Scientist: The target is a serine protease from Peptidiphaga gingivicola, with this sequence: MRGAAMILDSSGIIATNYHIVNHPSPTFSVYIPEKGSTHSARLIGYSPLTDVAILKVDGLPPLTPITPAAKPPAPGDPAVMFGFPDSESRATAASGHVQTGVARNRGTTTIDNFTYDGMSFLVSCHMVPGYSGGPTVNPKTGQTLGMNARYYIDSKVQAESIAISDVMRVKTEVLGGKPTKDTVVK

The starting minibinder is: MTILERLEKIADELASGTLSKSNIPSDDDISIYFDENGKAEGANILFTEEELKQIAKFVLLIKVR

Backbone model:
């Protein structure tokens, strides 16, 4: 399985989607474009319902983290999703705009039968495979609005982003060592 | 122009309906997606290695075995 991730703090805490890491006895490698190198990582916690996984990258601290958005995304805001659509370490961006505010969304995917229930919003970005787990950024502010999660095959350019507030909450719960009903600490 | 300033300009031009390949420095680094009415509704941008370093904090590649 391949996807994208984002740096949550300078010590090497990163986020990606739970559905990407949910495999028996998984191993992880992370390419860091700033360093031009690939590093091992370990899963330290996750939230199945929000589709958030938290990992620790072994290697080259300090890293430059994302800036979580200070305000929720608003319809009409510019939005860009980042990801790696192929395995050759070449990132792309999908530009669009925020279509909805943050709301609770729940469902079950048909492919992996993955059940989700969390806070998310919609964007008009042409998300493709390899974008999952990467950041949704407001290019005007440079702030991260969310984490790329899912795209709709029956929609031409609509995609779903997990609100950054859920990503940061799961990070805090994992690092605090206090499992909750949804958050698992490894 | 920074990568974020470039991406904001593209997003603004999508929202205003003014995005055109003739206004982009290189046609090979952008793909524009149109709805059934011919209106531009999205754009995907490919980065060089130098540009990728500017966005390094926004995206990492992860592989899971």

All structures and effects on binding here are computed predictions, not measurements.

The binder's R65 makes a backbone hydrogen bond with target T27. How does R65Q compare with the starting design in predicted affinity?

Colleague: It matches it closely, so the starting design stays as the running best. Glutamine keeps the bond, which involves only main-chain atoms and probably asks little of the side chain.

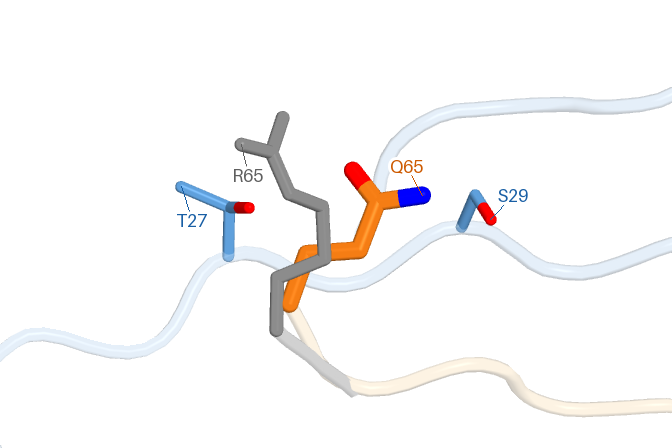
R65Q near target T27 and S29, with the old side chain gray, the new one orange and target residues blue. The close-ups each come from a single predicted structure, whose polar contacts are dashed; the text counts only contacts that most of the models share.

Scientist: Consider E41M with V59M. E41, in the binder's second strand, touches target V157, while V59, in a loop, meets target F82, G83, F84 and P135. Does the pair raise, lower or preserve binding?

Colleague: It is predicted to preserve it, and is not carried forward. M41 still touches target V157, and M59 keeps those loop contacts except G83. Flexible methionine seems to fit without adding much.

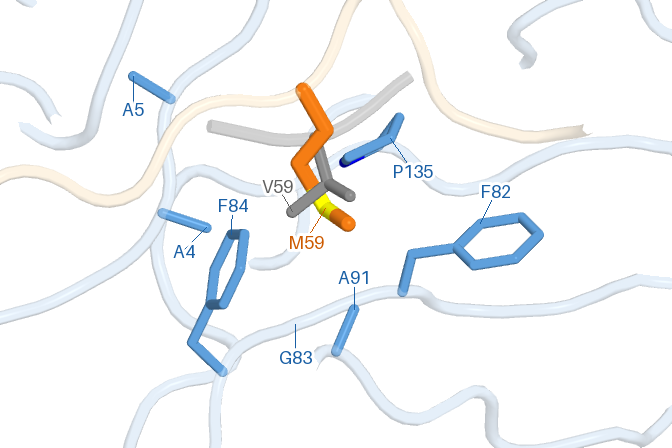
V59M among target F82, G83, F84 and P135.

Scientist: In the binder's first helix, E8 rests against target P139 and K140. In its second strand, A43 pairs with the backbone of target S95. Is E8K with A43I expected to enhance or reduce affinity?

Colleague: It is expected to reduce it greatly. Both positions keep their contacts, but binder L14 loses target S95, while binder L46 gains target E88. Lysine may be repelled by target K140, or isoleucine may crowd the strand; this mutant cannot separate the two.

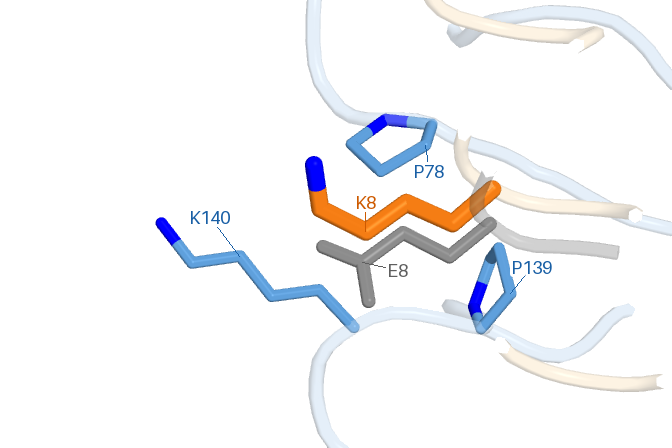
E8K beside target P78, P139 and K140.

Scientist: L14, in the first helix, lies against target S95. How does L14F compare with the running best?

Colleague: Its predicted affinity falls short. Phenylalanine still reaches S95, but binder N44 loses its hydrogen bond to the backbone of target H126. The larger ring may disturb how the neighbouring strand sits.

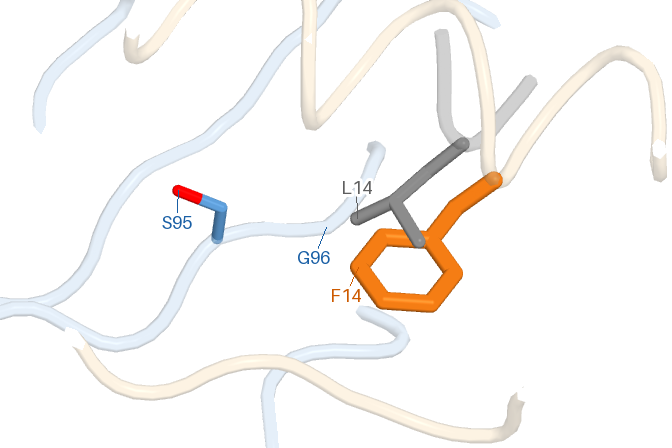
L14F beside target S95 and G96.

Scientist: Take A43F with N44D. A43 pairs with target S95, and N44 touches target A94 and H126, hydrogen bonding to the latter's backbone. What happens to binding?

Colleague: Modelled binding drops sharply. F43 keeps the backbone bond and adds packing against target S95, but D44 retains only target A94. Binder L7, A11 and L14 lose target F82, P78 and S95, respectively. The ring may wedge the helix away, though either mutation could contribute.

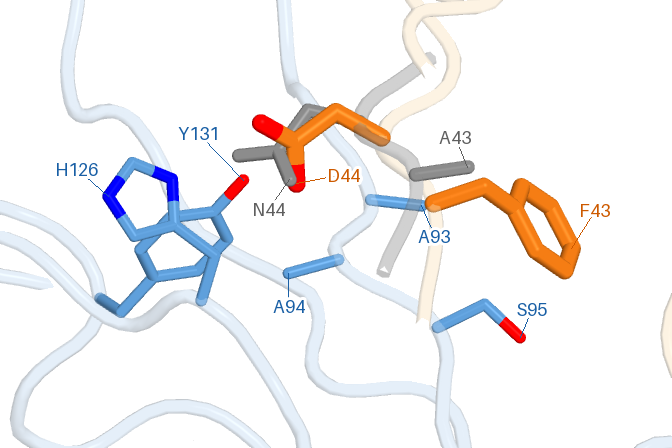
A43F and N44D near target A94, S95 and H126.

Scientist: K63, in the binder's third strand, pairs with the backbone of target S29. Should we expect K63Y to enhance or reduce affinity?

Colleague: Neither is expected, and it is not kept. Tyrosine preserves the pairing and leans on target R2, while some first-helix contacts rearrange. The added contact apparently brings no net benefit.

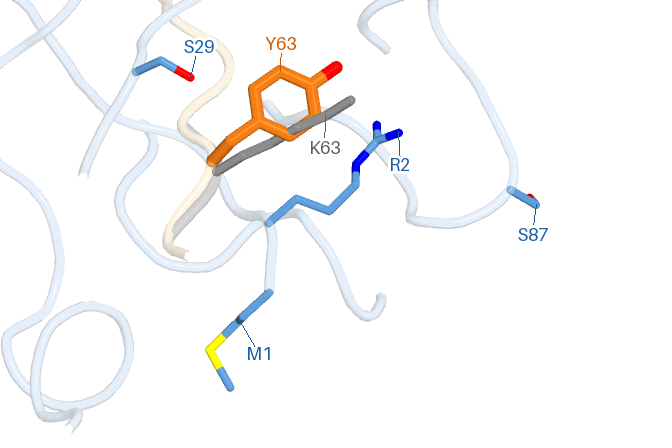
K63Y near target R2 and S29.

Scientist: The binder's loop residue F47 nestles against target F82, A91, T92 and A93, with a backbone bond to A91. How does F47E measure up to the running best?

Colleague: It is predicted to bind less well. The backbone bond survives, but the side-chain packing disappears. Binder L7 gains target A93 and binder N44 bonds to target Y131, yet these probably cannot make up for replacing an aromatic ring with a charge on a largely nonpolar patch.

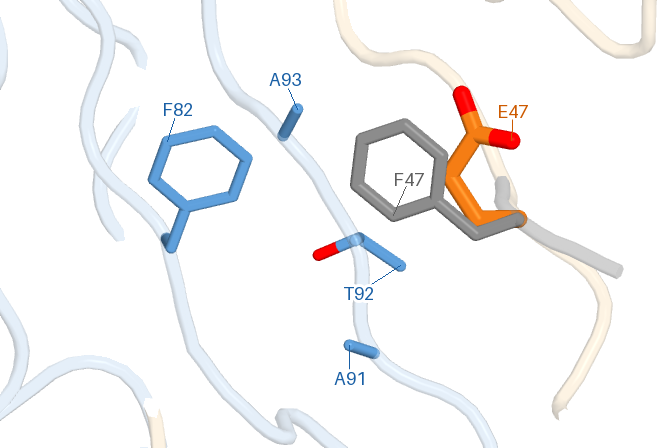
F47E among target F82, A91, T92 and A93.

Scientist: Consider I10A with I55M. I10 only grazes target S95, and I55, in the second helix, contacts target F82. Is binding raised, lowered or preserved?

Colleague: Greatly lowered, in the prediction. Both positions keep those contacts. Binder L14 loses target S95, while binder A11 and N44 gain target G96 and Y131. That hardly explains so large a drop, though the isoleucines might support the binder's own fold.

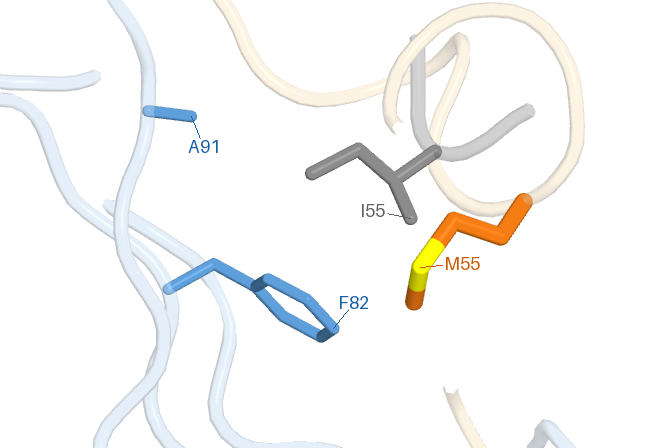
I55M beside target F82 and A91.

Scientist: Is N44D alone expected to enhance or reduce affinity, given the asparagine's contacts with target A94 and H126?

Colleague: It is expected to reduce it. Aspartate touches target T92 instead and loses the bond to H126, plausibly because it lacks asparagine's side-chain hydrogen bond donor. The loss is smaller than with A43F included, which suggests that phenylalanine does further harm.

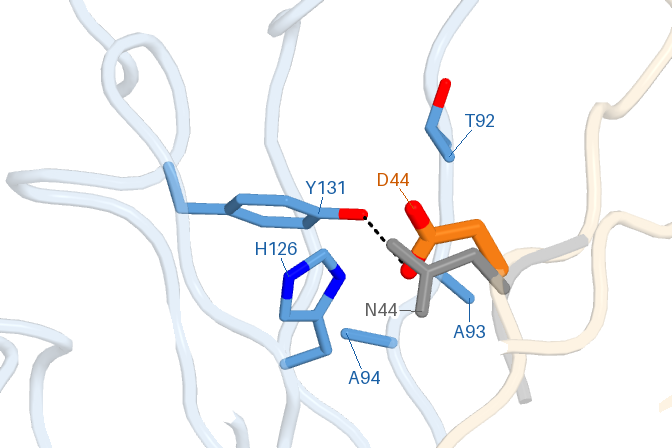
N44D near target T92, A94 and H126.

Scientist: I would like to know how E41M with V59G compares with the running best. E41 touches target V157, and V59 sits against target F82, G83, F84 and P135.

Colleague: It outperforms it in predicted affinity and becomes the running best, with both mutations carried forward. M41 keeps target V157, while G59 only brushes target A5, P33, F84 and P135. Binder L7 and I10 gain target A93 and S95, but they also do so in the E41M and V59M mutant, so those contacts don't explain the gain. Glycine may let the loop enter the third strand with less strain.

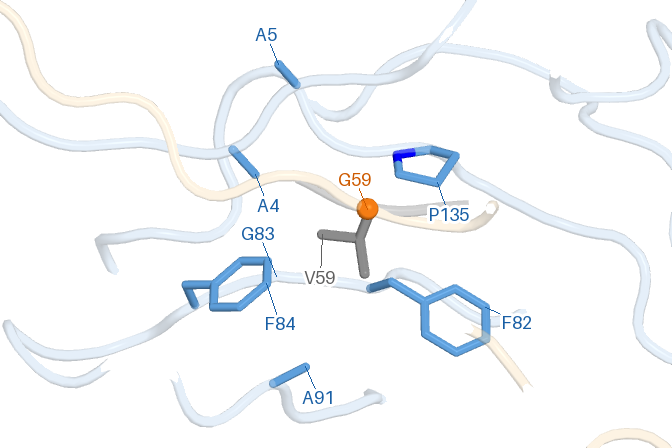
V59G among target A5, F82, F84 and P135.

Scientist: I62, in the third strand, pairs with target G3 and packs against target G3, A4, A5 and V30. Does I62V raise, lower or preserve binding?

Colleague: It lowers predicted binding, and the binder shifts. V62 pairs with target A5 and touches target A5, I7 and V30, while binder K63 now pairs with target Y31. Binder K57 and F58 lose target T64 and F82. The strand appears to slip along its partners, so isoleucine's extra carbon may help hold it in register.

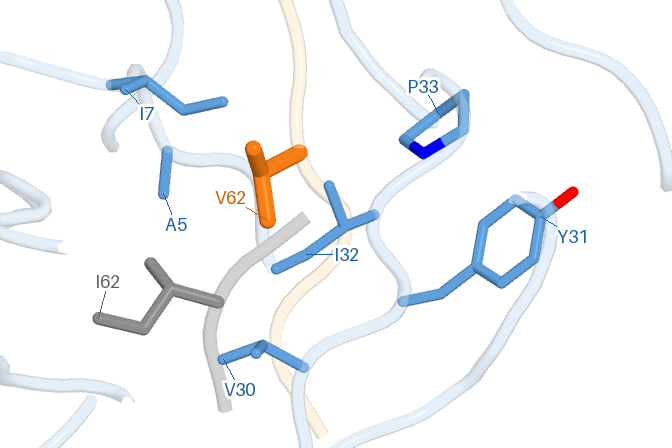
I62V near target A5, I7 and V30, with the old binder laid onto the new pose.

Scientist: The binder's A56 lies in a loop against target P33 and E34. Is A56L expected to strengthen or weaken binding?

Colleague: It is expected to weaken it. Leucine keeps E34 but loses P33, and binder K57 picks up target P65 and T67. A small side chain probably lets this loop lie closer to the proline.

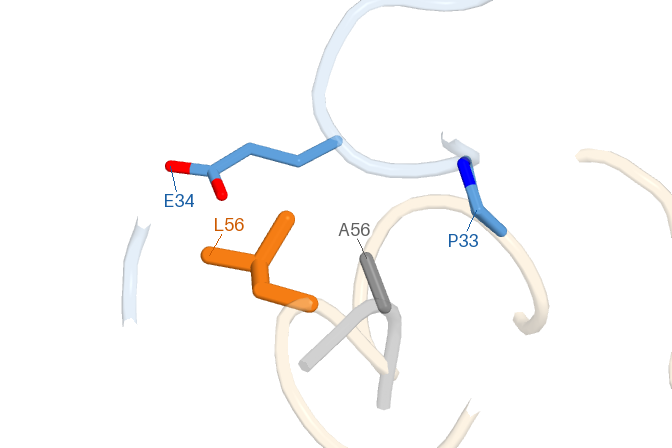
A56L beside target P33 and E34.

Scientist: How does A43L with K57D fare against the running best? A43 pairs with target S95, and the loop residue K57 touches target T64.

Colleague: It falls far short in predicted binding. The binder cannot be placed reliably, so there are no new contacts to interpret. The result fits the other mutants that enlarge A43, but the charge reversal at K57 could also be responsible.

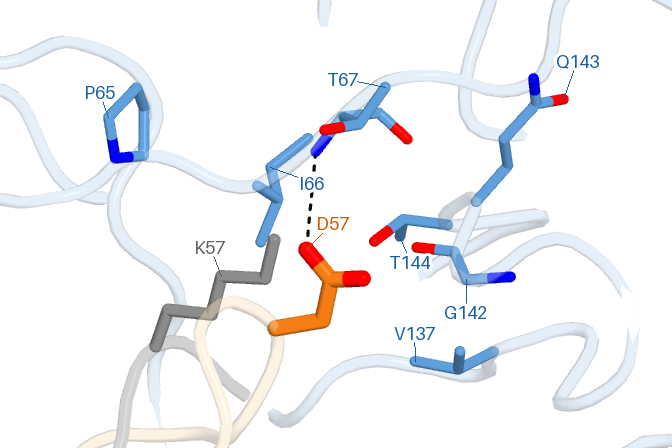
K57D with target P65, I66, T67 and V137.

Scientist: Consider L60V. In the third strand, L60 pairs with target A5 and fits among target A5, I7, I14, V30 and I32. What does it do to binding?

Colleague: Computed binding is preserved, and leucine stays. Valine loses target I14 and I32 but keeps the backbone bond and the remaining packing, which seems to be enough.

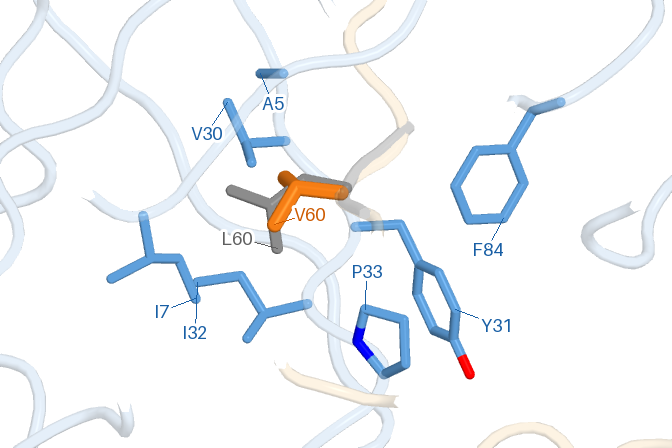
L60V among target A5, I7, V30 and I32.

Scientist: Binder K57 touches target T64, while binder L61 pairs with target Y31 and contacts target Y31, F84 and S89. Is K57I with L61I expected to enhance or reduce affinity?

Colleague: A reduction is expected. I57 moves to target F82, and I61 keeps its contacts and adds target R2. Binder I62 trades target V30 for T16. A hydrophobic residue might redirect the loop, or branching near the backbone might nudge the strand, but neither mutation is isolated here.

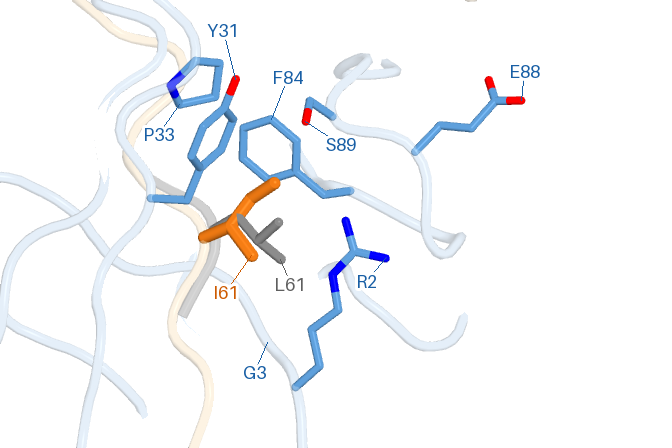
L61I near target R2, Y31, F84 and S89.

Scientist: M41 rests on target V157. How does the reversion M41E compare with the running best?

Colleague: The two are closely matched in predicted affinity, so methionine stays. Glutamate touches V157 too, although binder L4 loses target P139. This points to V59G as the main source of the earlier gain.

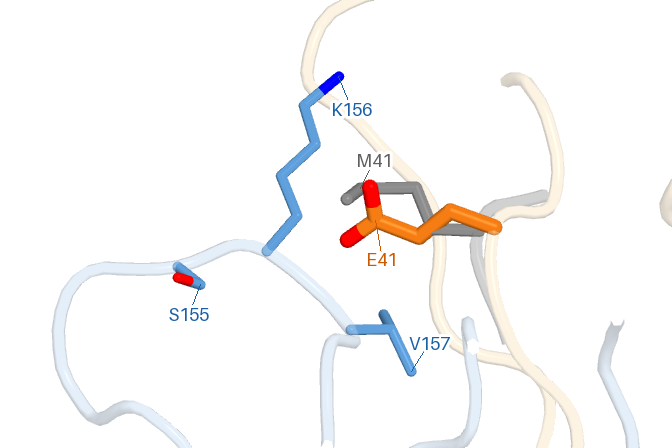
M41E beside target K156 and V157.

Scientist: L52, in the second helix, touches target P33. Does L52Q raise, lower or preserve binding?

Colleague: It raises predicted binding and joins the running best. Glutamine keeps P33, adds target R90 and A91, and hydrogen bonds to the backbone of A91. Its amide probably satisfies a polar main-chain group, which leucine cannot do.

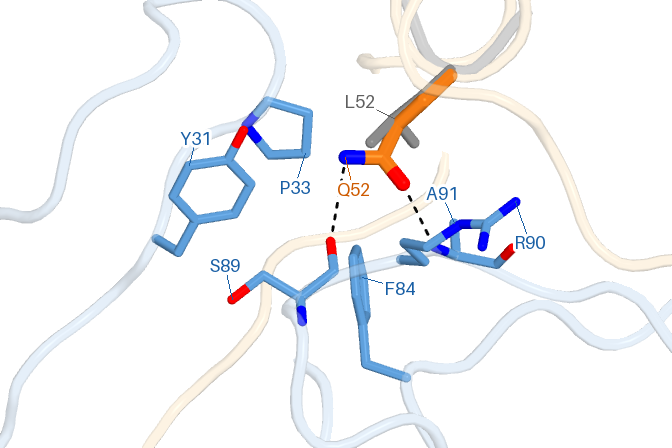
L52Q among target P33, R90 and A91.

Scientist: With Q52 touching target P33, R90 and A91 and making that hydrogen bond, is Q52K expected to enhance or reduce affinity?

Colleague: It is expected to reduce it severely. Lysine loses the bond and the packing, and only skims target R90. Its positive charge is probably unwelcome beside that arginine, so being long and polar does not seem sufficient.

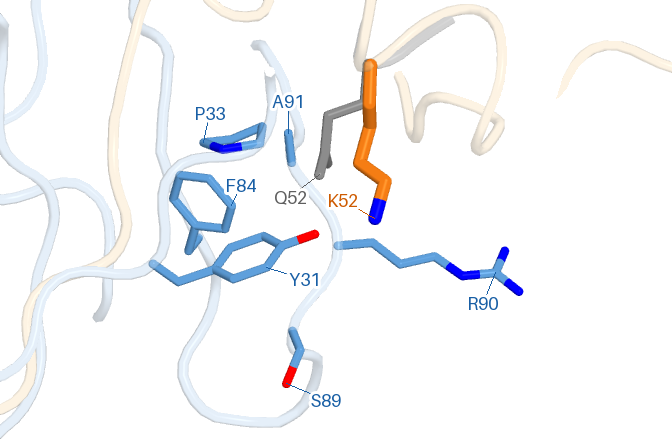
Q52K among target P33, R90 and A91.

Scientist: Which design is best overall?

Colleague: The one carrying E41M, L52Q and V59G, which is predicted to bind far better than the start and has a confidently modelled interface: MTILERLEKIADELASGTLSKSNIPSDDDISIYFDENGKAMGANILFTEEEQKQIAKFGLLIKVR

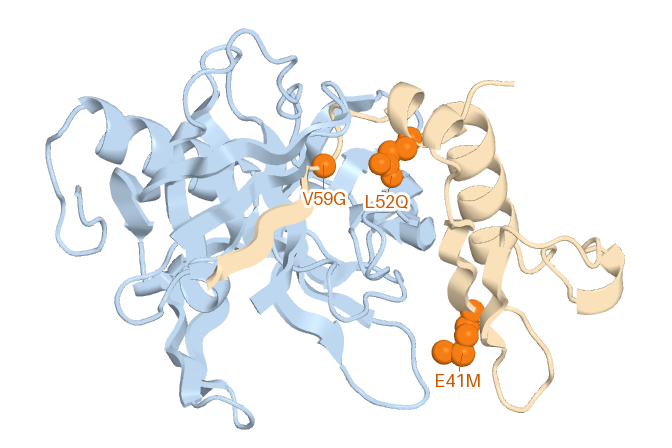
The whole final complex, with the target pale blue, the binder pale orange and side chains that differ from the start as orange spheres.

Scientist: What does this target want from a binder?

Colleague: The predictions favor backbone pairing along two stretches, supported by hydrophobic packing. Binder A43, I45 and F47 pair with target S95, A93 and A91, while binder residues 60 to 65 run between the target's M1 to A5 and T27 to Y31 strands.

Among the binder's side chains, they favor an aromatic ring at 47 against target F82, isoleucine at 62, and neutral amides at 44 and 52 that can bond to the target's backbone. Small loop residues are preferred, with alanine at 56 and glycine at 59. Positions 41, 60, 63 and 65 tolerate the replacements tried.

They disfavor acids at binder positions 44 and 47, lysine at 52, valine at 62, and extra bulk at 14 or 56. Keeping 43 small also looks prudent, although every larger residue there comes with a second mutation. The same caution applies to changes at 8, 10, 55, 57 and 61, which appear only in pairs that are predicted to bind less well.